Mutations in a nanobody designed against UPF0235 protein GKC10_00965

The target is UPF0235 protein GKC10_00965, from Methanomicrobia.

Target sequence: MKQDIRDAVEDHPDGVTIRFEVVPGSARLLLPSGFNPWRRSMEAKLTERAEHGRANRQLVEETARVLGISASQVEVMSGHKSSRKVLLARGLDVDRAVRMLYAGQGP

Starting nanobody, numbered sequentially along the chain: QVQLQESGGGLVQPGGSLRLSCAASGTDLGISFVGWYRQAPGKERELVASISRRGFPDYAESVEGRFTISRDNVKNTLYLQMNSLKPEDTAMYYCRDWDKKSWGQGTQVTVSS

Folding the sequences together gives this model.
């Protein structure tokens, strides 16, 4: 739902932050894959494993693709070694981020 | 014009507690994206905790469950309650205001057995 996605997205002076709960090493790349209402976090399934920064790089690249921005505009702000991460996406606002993330759900 | 002043650091034994304060002027912490960083000697400055503009906290994995970030909008002050302190928490702690791109001068926390 758009409401659920909005709860994971915060306004930031440089753009937006997005709260993620990730599952690395999954069979399919799926972003978003769901929503955790307790942690107000978007779920994502990544095919890369959490070694040598591979899962983080995939998360950054796929988030940029879904948001329609350059990967250089996205970084892991916190949670580099955790399944719970916060990404900073520069150069867009909350409304645009929510629309792009919502459109990125399924199929 | 923006001033962020940290206080509350000190020397404490492992398992102890400290409360850090960041008193702000020239900015309104109640509507800003704000937080705490720390830097140990020879290491990069790392984000410890933040509060979004809507008031939602976020924590580094290493401190979750032990540290609590909060703010008092009347006093325009950001707090970090640090419990169950460990030697690896030893660092200079800095207040950060992302809206004003401002840092405080830091307060030292030393956890030593």
């Amino acid at each position: 739902m758009k409401q659920d996605i909005r709860d994971a997205v915060e306004d930031h002076p440089d753009g937006v932050t997005i709260r993620f709960e990730v599952v690395p090493g999954s069979a399919r790349l799926l972003l978003p894959s769901g929503f955790n209402p307790w942690r107000r976090s978007m779920e994502a399934k990544l095919t890369e494993r959490a070694e040598h920064g591979r899962a983080n790089r995939q998360l950054v690249e796929e988030t940029a693709r879904v948001l329609g921005i350059s990967a250089s505009q996205v970084e892991v702000m916190s949670g580099h070694k955790s399944s719970r991460k916060v990404l900073l996406a520069r150069g867009l606002d909350v409304d645009r981020a929510v629309r792009m993330l919502y459109a990125g759900q399924g199929p | 014009q923006v001033q962020l002043q940290e206080s509350g650091g000190g020397l404490v034994q492992p398992g102890g507690s400290l409360r850090l304060s960041c008193a702000a002027s020239g900015t309104d912490l109640g509507i800003s994206f704000v937080g705490w960083y720390r830097q140990a000697p020879g290491k990069e400055r790392e984000l410890v905790a933040s509060i979004s503009r809507r008031g939602f906290p976020d924590y580094a994995e290493s401190v979750e469950g032990r540290f609590t970030i909060s703010r008092d909008n009347v006093k325009n002050t950001l707090y970090l309650q640090m419990n169950s302190l460990k030697p690896e928490d030893t660092a200079m702690y800095y207040c950060r205001d992302w809206d004003k791109k401002s840092w405080g001068q830091g307060t030292q926390v030393t956890v030593s057995s």

All structures and outcomes here are computed predictions of the interface, and none is an experimental measurement.

1. With F56Q, the predicted association of the nanobody with the target deteriorates. The mutation replaces an aromatic ring in CDR2 with a polar amide. Neither the variant nor the starting design is placed reliably on the target, so no contact can explain the difference. The starting design remains the reference, the best design so far, on which each new variant is built.

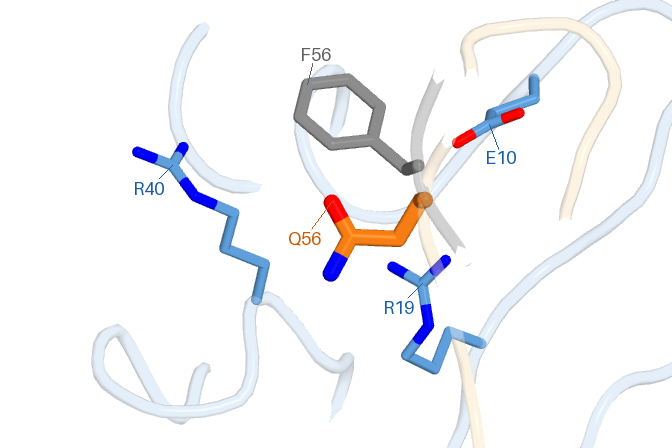
F56Q beside target Glu10, Arg19 and Arg40, with the old side chain in gray, the new one in orange and target residues in blue. These views use one predicted model apiece and draw its polar contacts as dashes; the text counts only contacts that most of the models share.

2. For the R53K variant, we would expect weaker binding than for the reference. This CDR2 position keeps its positive charge but trades a broad guanidinium group for a compact amine. The binding mode is again uncertain, leaving the cause open, and Arg53 stays.

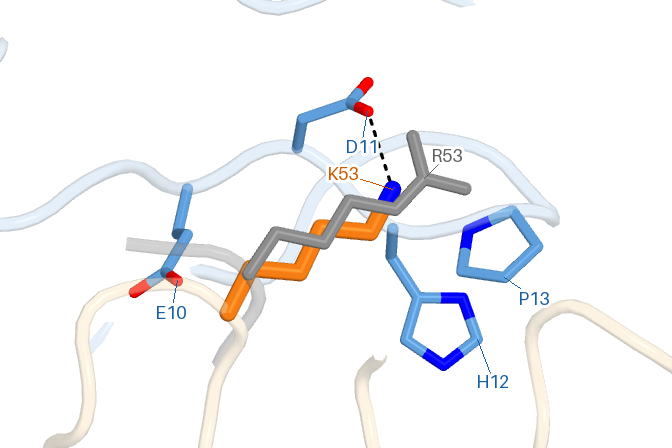
R53K with target Glu10, Asp11, His12 and Pro13.

3. With D58E in place, predicted binding rises. The nanobody now adopts a well-defined pose, in which Glu58 of CDR2 lies against target Arg19, a strand residue, and forms a salt bridge with it. Glutamate has the charge of aspartate and an extra methylene, so longer reach may help it meet the arginine, although the earlier pose is too uncertain for a direct comparison. This variant becomes the reference.

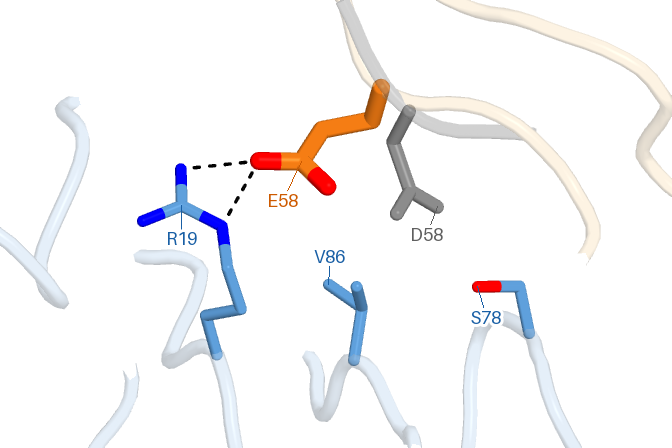
D58E with target Arg19, Ser78 and Val86.

4. With R53S in place, the target is predicted to be engaged far worse than by the reference. The nanobody's Arg53 forms a salt bridge with target Asp11 and rests against target Pro13, in the adjoining loop. Serine offers neither the charge nor the length for these roles, which may be why the variant has no dependable pose. Arg53 is kept.

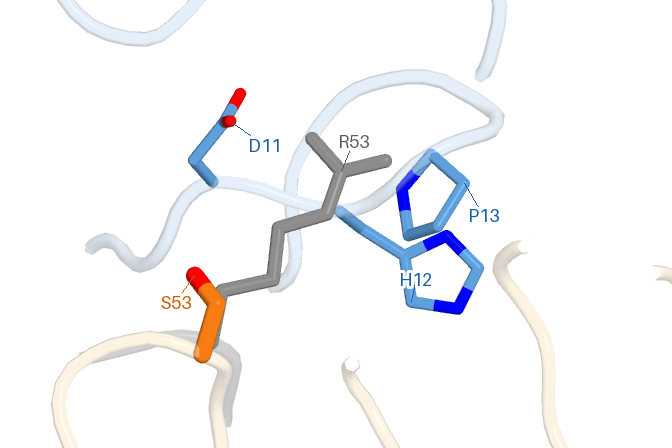
R53S with target Asp11, His12 and Pro13.

5. Once D99N is made, the modelled interaction with the target is severely undermined. Asp99, in CDR3, touches target Pro13 in the reference, whereas the variant cannot be placed with confidence. Asparagine is nearly the same size and shape, which suggests that the carboxylate itself matters. Its contact with a proline does not explain why. The mutation is dropped.

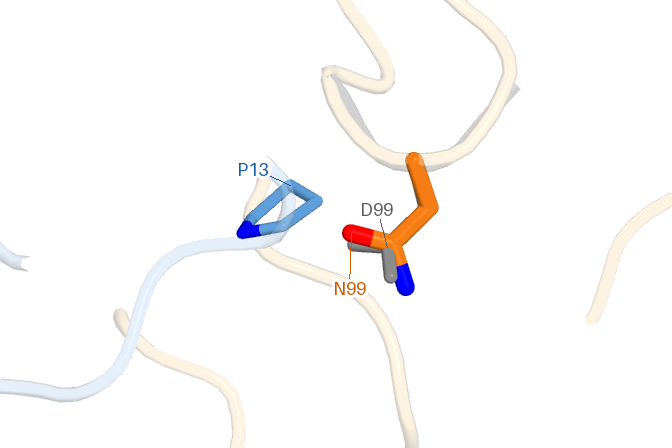
D99N, laid onto the earlier design's pose, with target Pro13.

6. With R53I, the predicted association deteriorates sharply. Isoleucine could in principle supply a nonpolar surface for target Pro13, but it cannot replace the salt bridge from Arg53 to target Asp11, and no clear pose emerges. Hydrophobic bulk appears to be a poor substitute for a long, charged side chain here. The reference is unchanged.

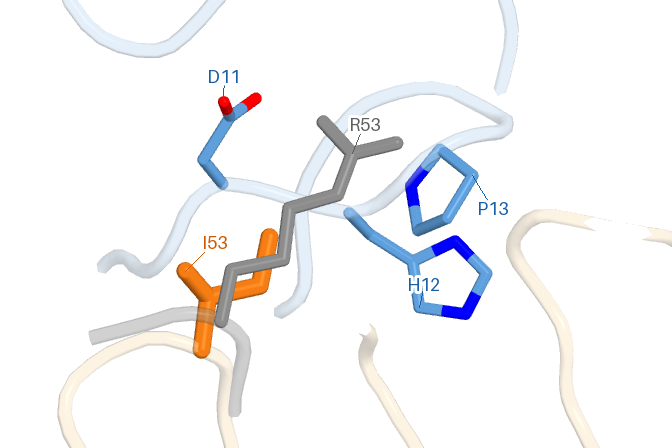
R53I with target Asp11, His12 and Pro13.

7. For the R53I+E58T variant, we would expect much weaker binding than for the reference. The pair removes the charged partners of target Asp11 and Arg19, and the pose becomes uncertain. Because R53I alone already brings a large predicted loss, this result says little about threonine at position 58. The combination is discarded.

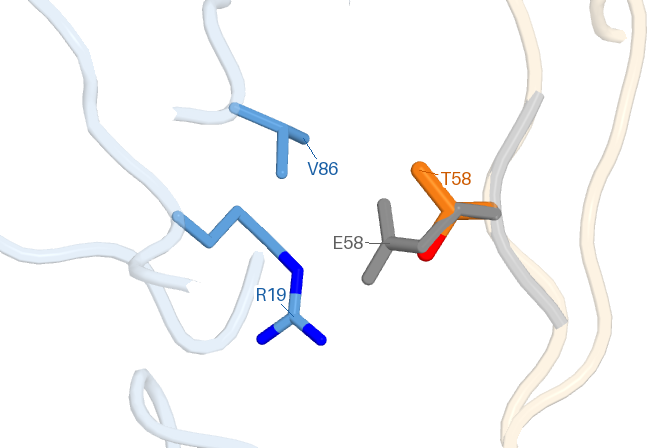
E58T, laid onto the earlier design's pose, with target Arg19 and Val86.

8. With D99S in place, predicted binding falls steeply. A small, neutral hydroxyl side chain replaces the aspartate that meets target Pro13, and the binding mode is no longer resolved. As with asparagine, polarity alone seems insufficient at this CDR3 position, so Asp99 is retained.

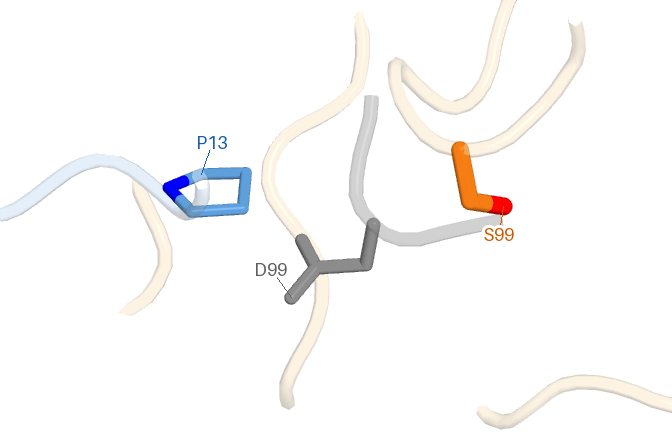
D99S, laid onto the earlier design's pose, with target Pro13.

9. With D99W in place, the modelled engagement of the target is far poorer than the reference's. Aromatic rings often stack well on proline, yet replacing the aspartate beside target Pro13 with an indole leaves no reliable pose. Crowding is possible, but it would not account for asparagine and serine. What all three lack is the negative charge. Asp99 stays.

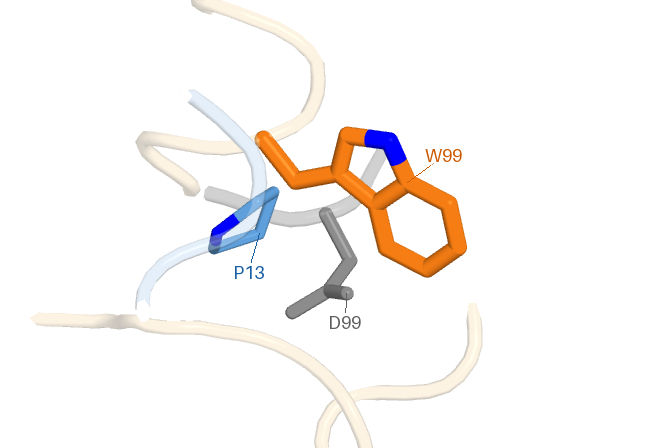
D99W with target Pro13.

10. Once E58I is made, the predicted interaction is weakened. Ile58 contacts target Val86 and gives up the packing and salt bridge that Glu58 makes with target Arg19. That arginine now touches the nanobody's Phe56 and lies near the like charge of its Arg54. Elsewhere, nanobody Leu47 loses target Ser78, Arg53 loses target Pro13, and Glu61 loses its hydrogen bond to target Ser82. The new hydrophobic contact apparently does not repay this wider rearrangement, and Glu58 is kept.

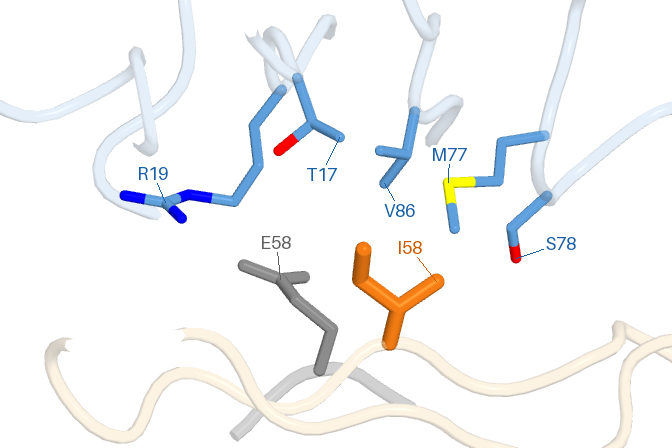
E58I with target Thr17, Arg19, Met77, Ser78 and Val86.

11. With F56I, the predicted association improves. Like the phenylalanine before it, Ile56 lies against target Glu10, and the nanobody's Arg53 now packs against target Asp11 in addition to pairing with its charge. The smaller, branched side chain remains nonpolar and may let CDR2 settle more closely on this strand. The new reference carries Ile56 and Glu58.

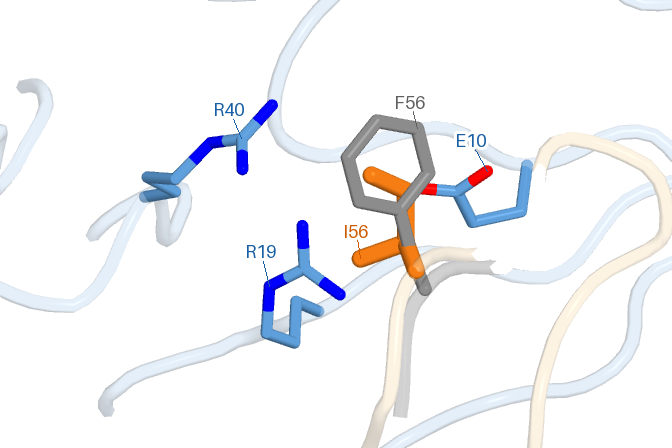
F56I with target Glu10, Arg19 and Arg40.

12. For the F33P+D99E variant, we would expect binding far below that of the reference. Phe33, in CDR1, covers target His12, Pro13 and Thr17, while Asp99 also meets Pro13. Proline removes the aromatic ring and constrains the backbone, and glutamate moves the carboxylate farther out. No trustworthy pose remains, and the loss cannot be assigned to either mutation alone. Neither is carried forward.

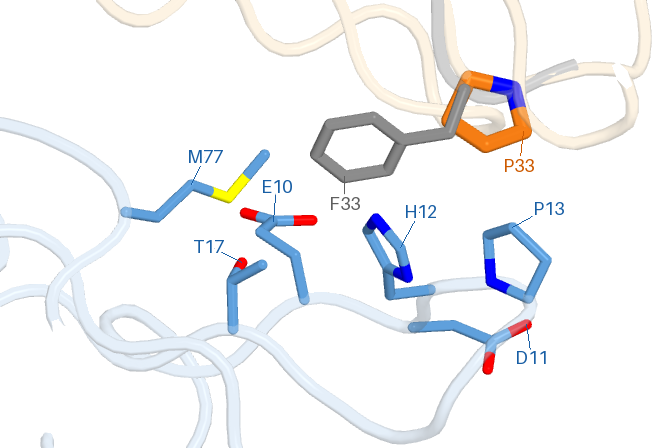
F33P, laid onto the earlier design's pose, with target Glu10, Asp11, His12, Pro13, Thr17 and Met77.

13. With D99S in place, this time alongside Ile56, predicted binding drops markedly. Asp99 still touches target Pro13 in the reference, and serine again leaves the nanobody without a settled position. The gain in CDR2 does not appear to relieve the dependence on this CDR3 residue, and the reference stands.

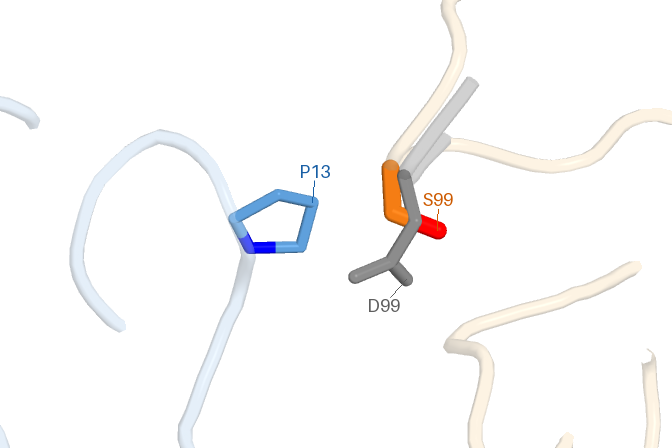
D99S, laid onto the earlier design's pose, with target Pro13.

14. With R53H in place, the target is predicted to be engaged much less well than by the reference. His53 hydrogen bonds to target Asp11 and touches target His12 and Pro13, but the salt bridge is gone, and the nanobody's Phe33 loses contact with target Thr17. Histidine is shorter than arginine and mostly neutral, so its hydrogen bond is probably an inadequate replacement for the ion pair. Since lysine also fares worse in the starting design, arginine's shape may matter along with its charge. Arg53 is retained.

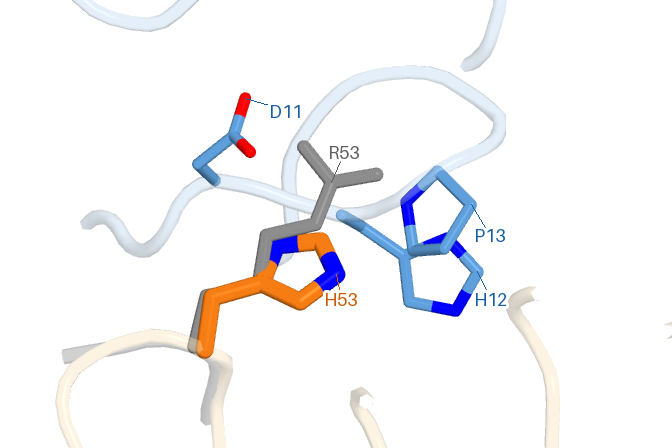
R53H with target Asp11, His12 and Pro13.

15. Once S52D is made, the modelled interaction is badly undermined. Ser52, in CDR2, sits against target Glu10 and hydrogen bonds to it. Aspartate replaces that hydroxyl donor with a carboxylate facing another carboxylate. The resulting repulsion is a likely reason that no convincing pose is found, and Ser52 stays.

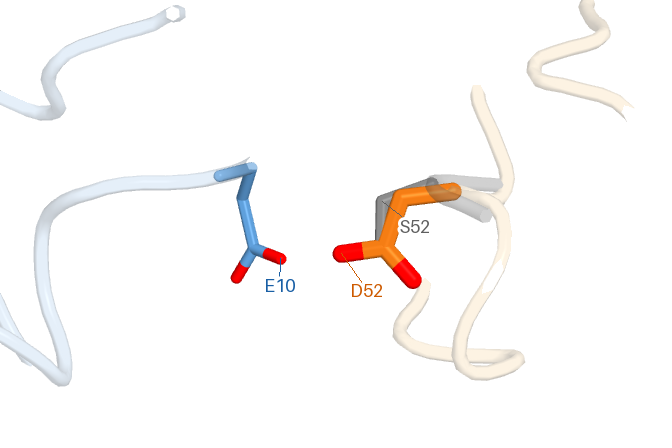
S52D with target Glu10.

16. With F33Y+E58T, the predicted association improves greatly. Tyr33 keeps the ring's contacts with target His12 and Thr17, gives up Pro13, and adds a hydrogen bond to Thr17. Thr58 still lies against target Arg19, though without a salt bridge, and the nanobody's Arg54 gains a hydrogen bond to the backbone of target Asp7. The new hydrogen bonds may contribute, but neither mutation is tested alone, so the credit belongs to the pair. A negative charge at position 58 is evidently dispensable in this setting. Both mutations enter the reference.

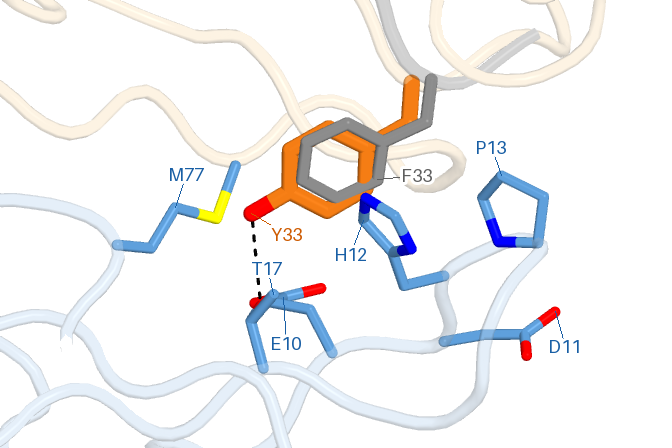
F33Y with target Glu10, Asp11, His12, Pro13, Thr17 and Met77.

17. For the I56Q variant, we would expect far weaker binding than for the reference. Ile56 packs against target Glu10 and Arg40, whereas the glutamine variant has no well-defined pose. Although these neighbors are charged, their methylene groups offer nonpolar surface, which a compact hydrocarbon may cover better than a flexible amide. This agrees with F56Q in the starting design, and Ile56 is kept.

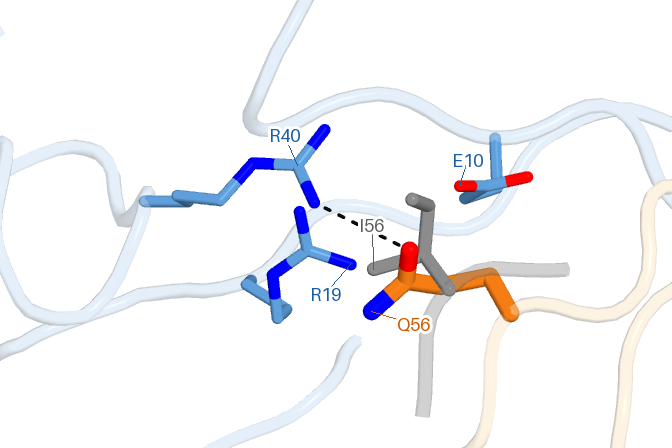
I56Q with target Glu10, Arg19 and Arg40.

The best design overall is variant 16, which differs from the start by F33Y+F56I+D58T. It has a confidently modelled interface and is predicted to bind far better than the starting nanobody.

Final sequence: QVQLQESGGGLVQPGGSLRLSCAASGTDLGISYVGWYRQAPGKERELVASISRRGIPTYAESVEGRFTISRDNVKNTLYLQMNSLKPEDTAMYYCRDWDKKSWGQGTQVTVSS

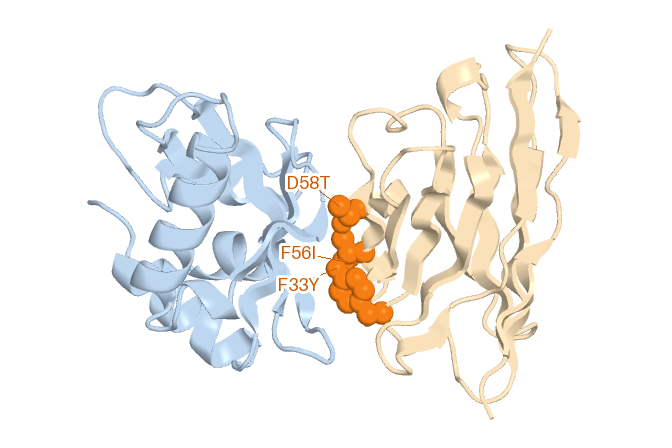
The whole final complex, with the target in pale blue, the nanobody in pale orange and the side chains that differ from the start as orange spheres.

The predictions favor a binder that complements the target's acidic Asp7, Glu10 and Asp11 while covering the His12–Pro13 loop. In CDR2, this means a small hydrogen bond donor, Ser52, for Glu10, an arginine at 53 for Asp11, and a compact hydrophobe, Ile56, against Glu10 and Arg40. Toward target Thr17 and Arg19, the preferred combination is Tyr33, with its ring and hydroxyl, and the small, polar Thr58. Beside target Pro13, aspartate at 99 is preferred to every alternative tried, for reasons the contacts leave unclear.

Other nanobody residues support the modelled interface but are not varied. Arg54 forms salt bridges with target Asp7 and Glu10, despite lying near target Arg19 and Arg40. Trp98 covers target His12, Pro13 and Met77. From the framework, Leu47 contacts target Met77 and Ser78, Glu61 engages target Ser82 and Arg84, and Glu64 pairs with target Arg39 and Arg84.

The predictions argue against an acid at nanobody position 52, glutamine at 56, isoleucine at 58, and giving up either Arg53 or Asp99, even for a close chemical relative.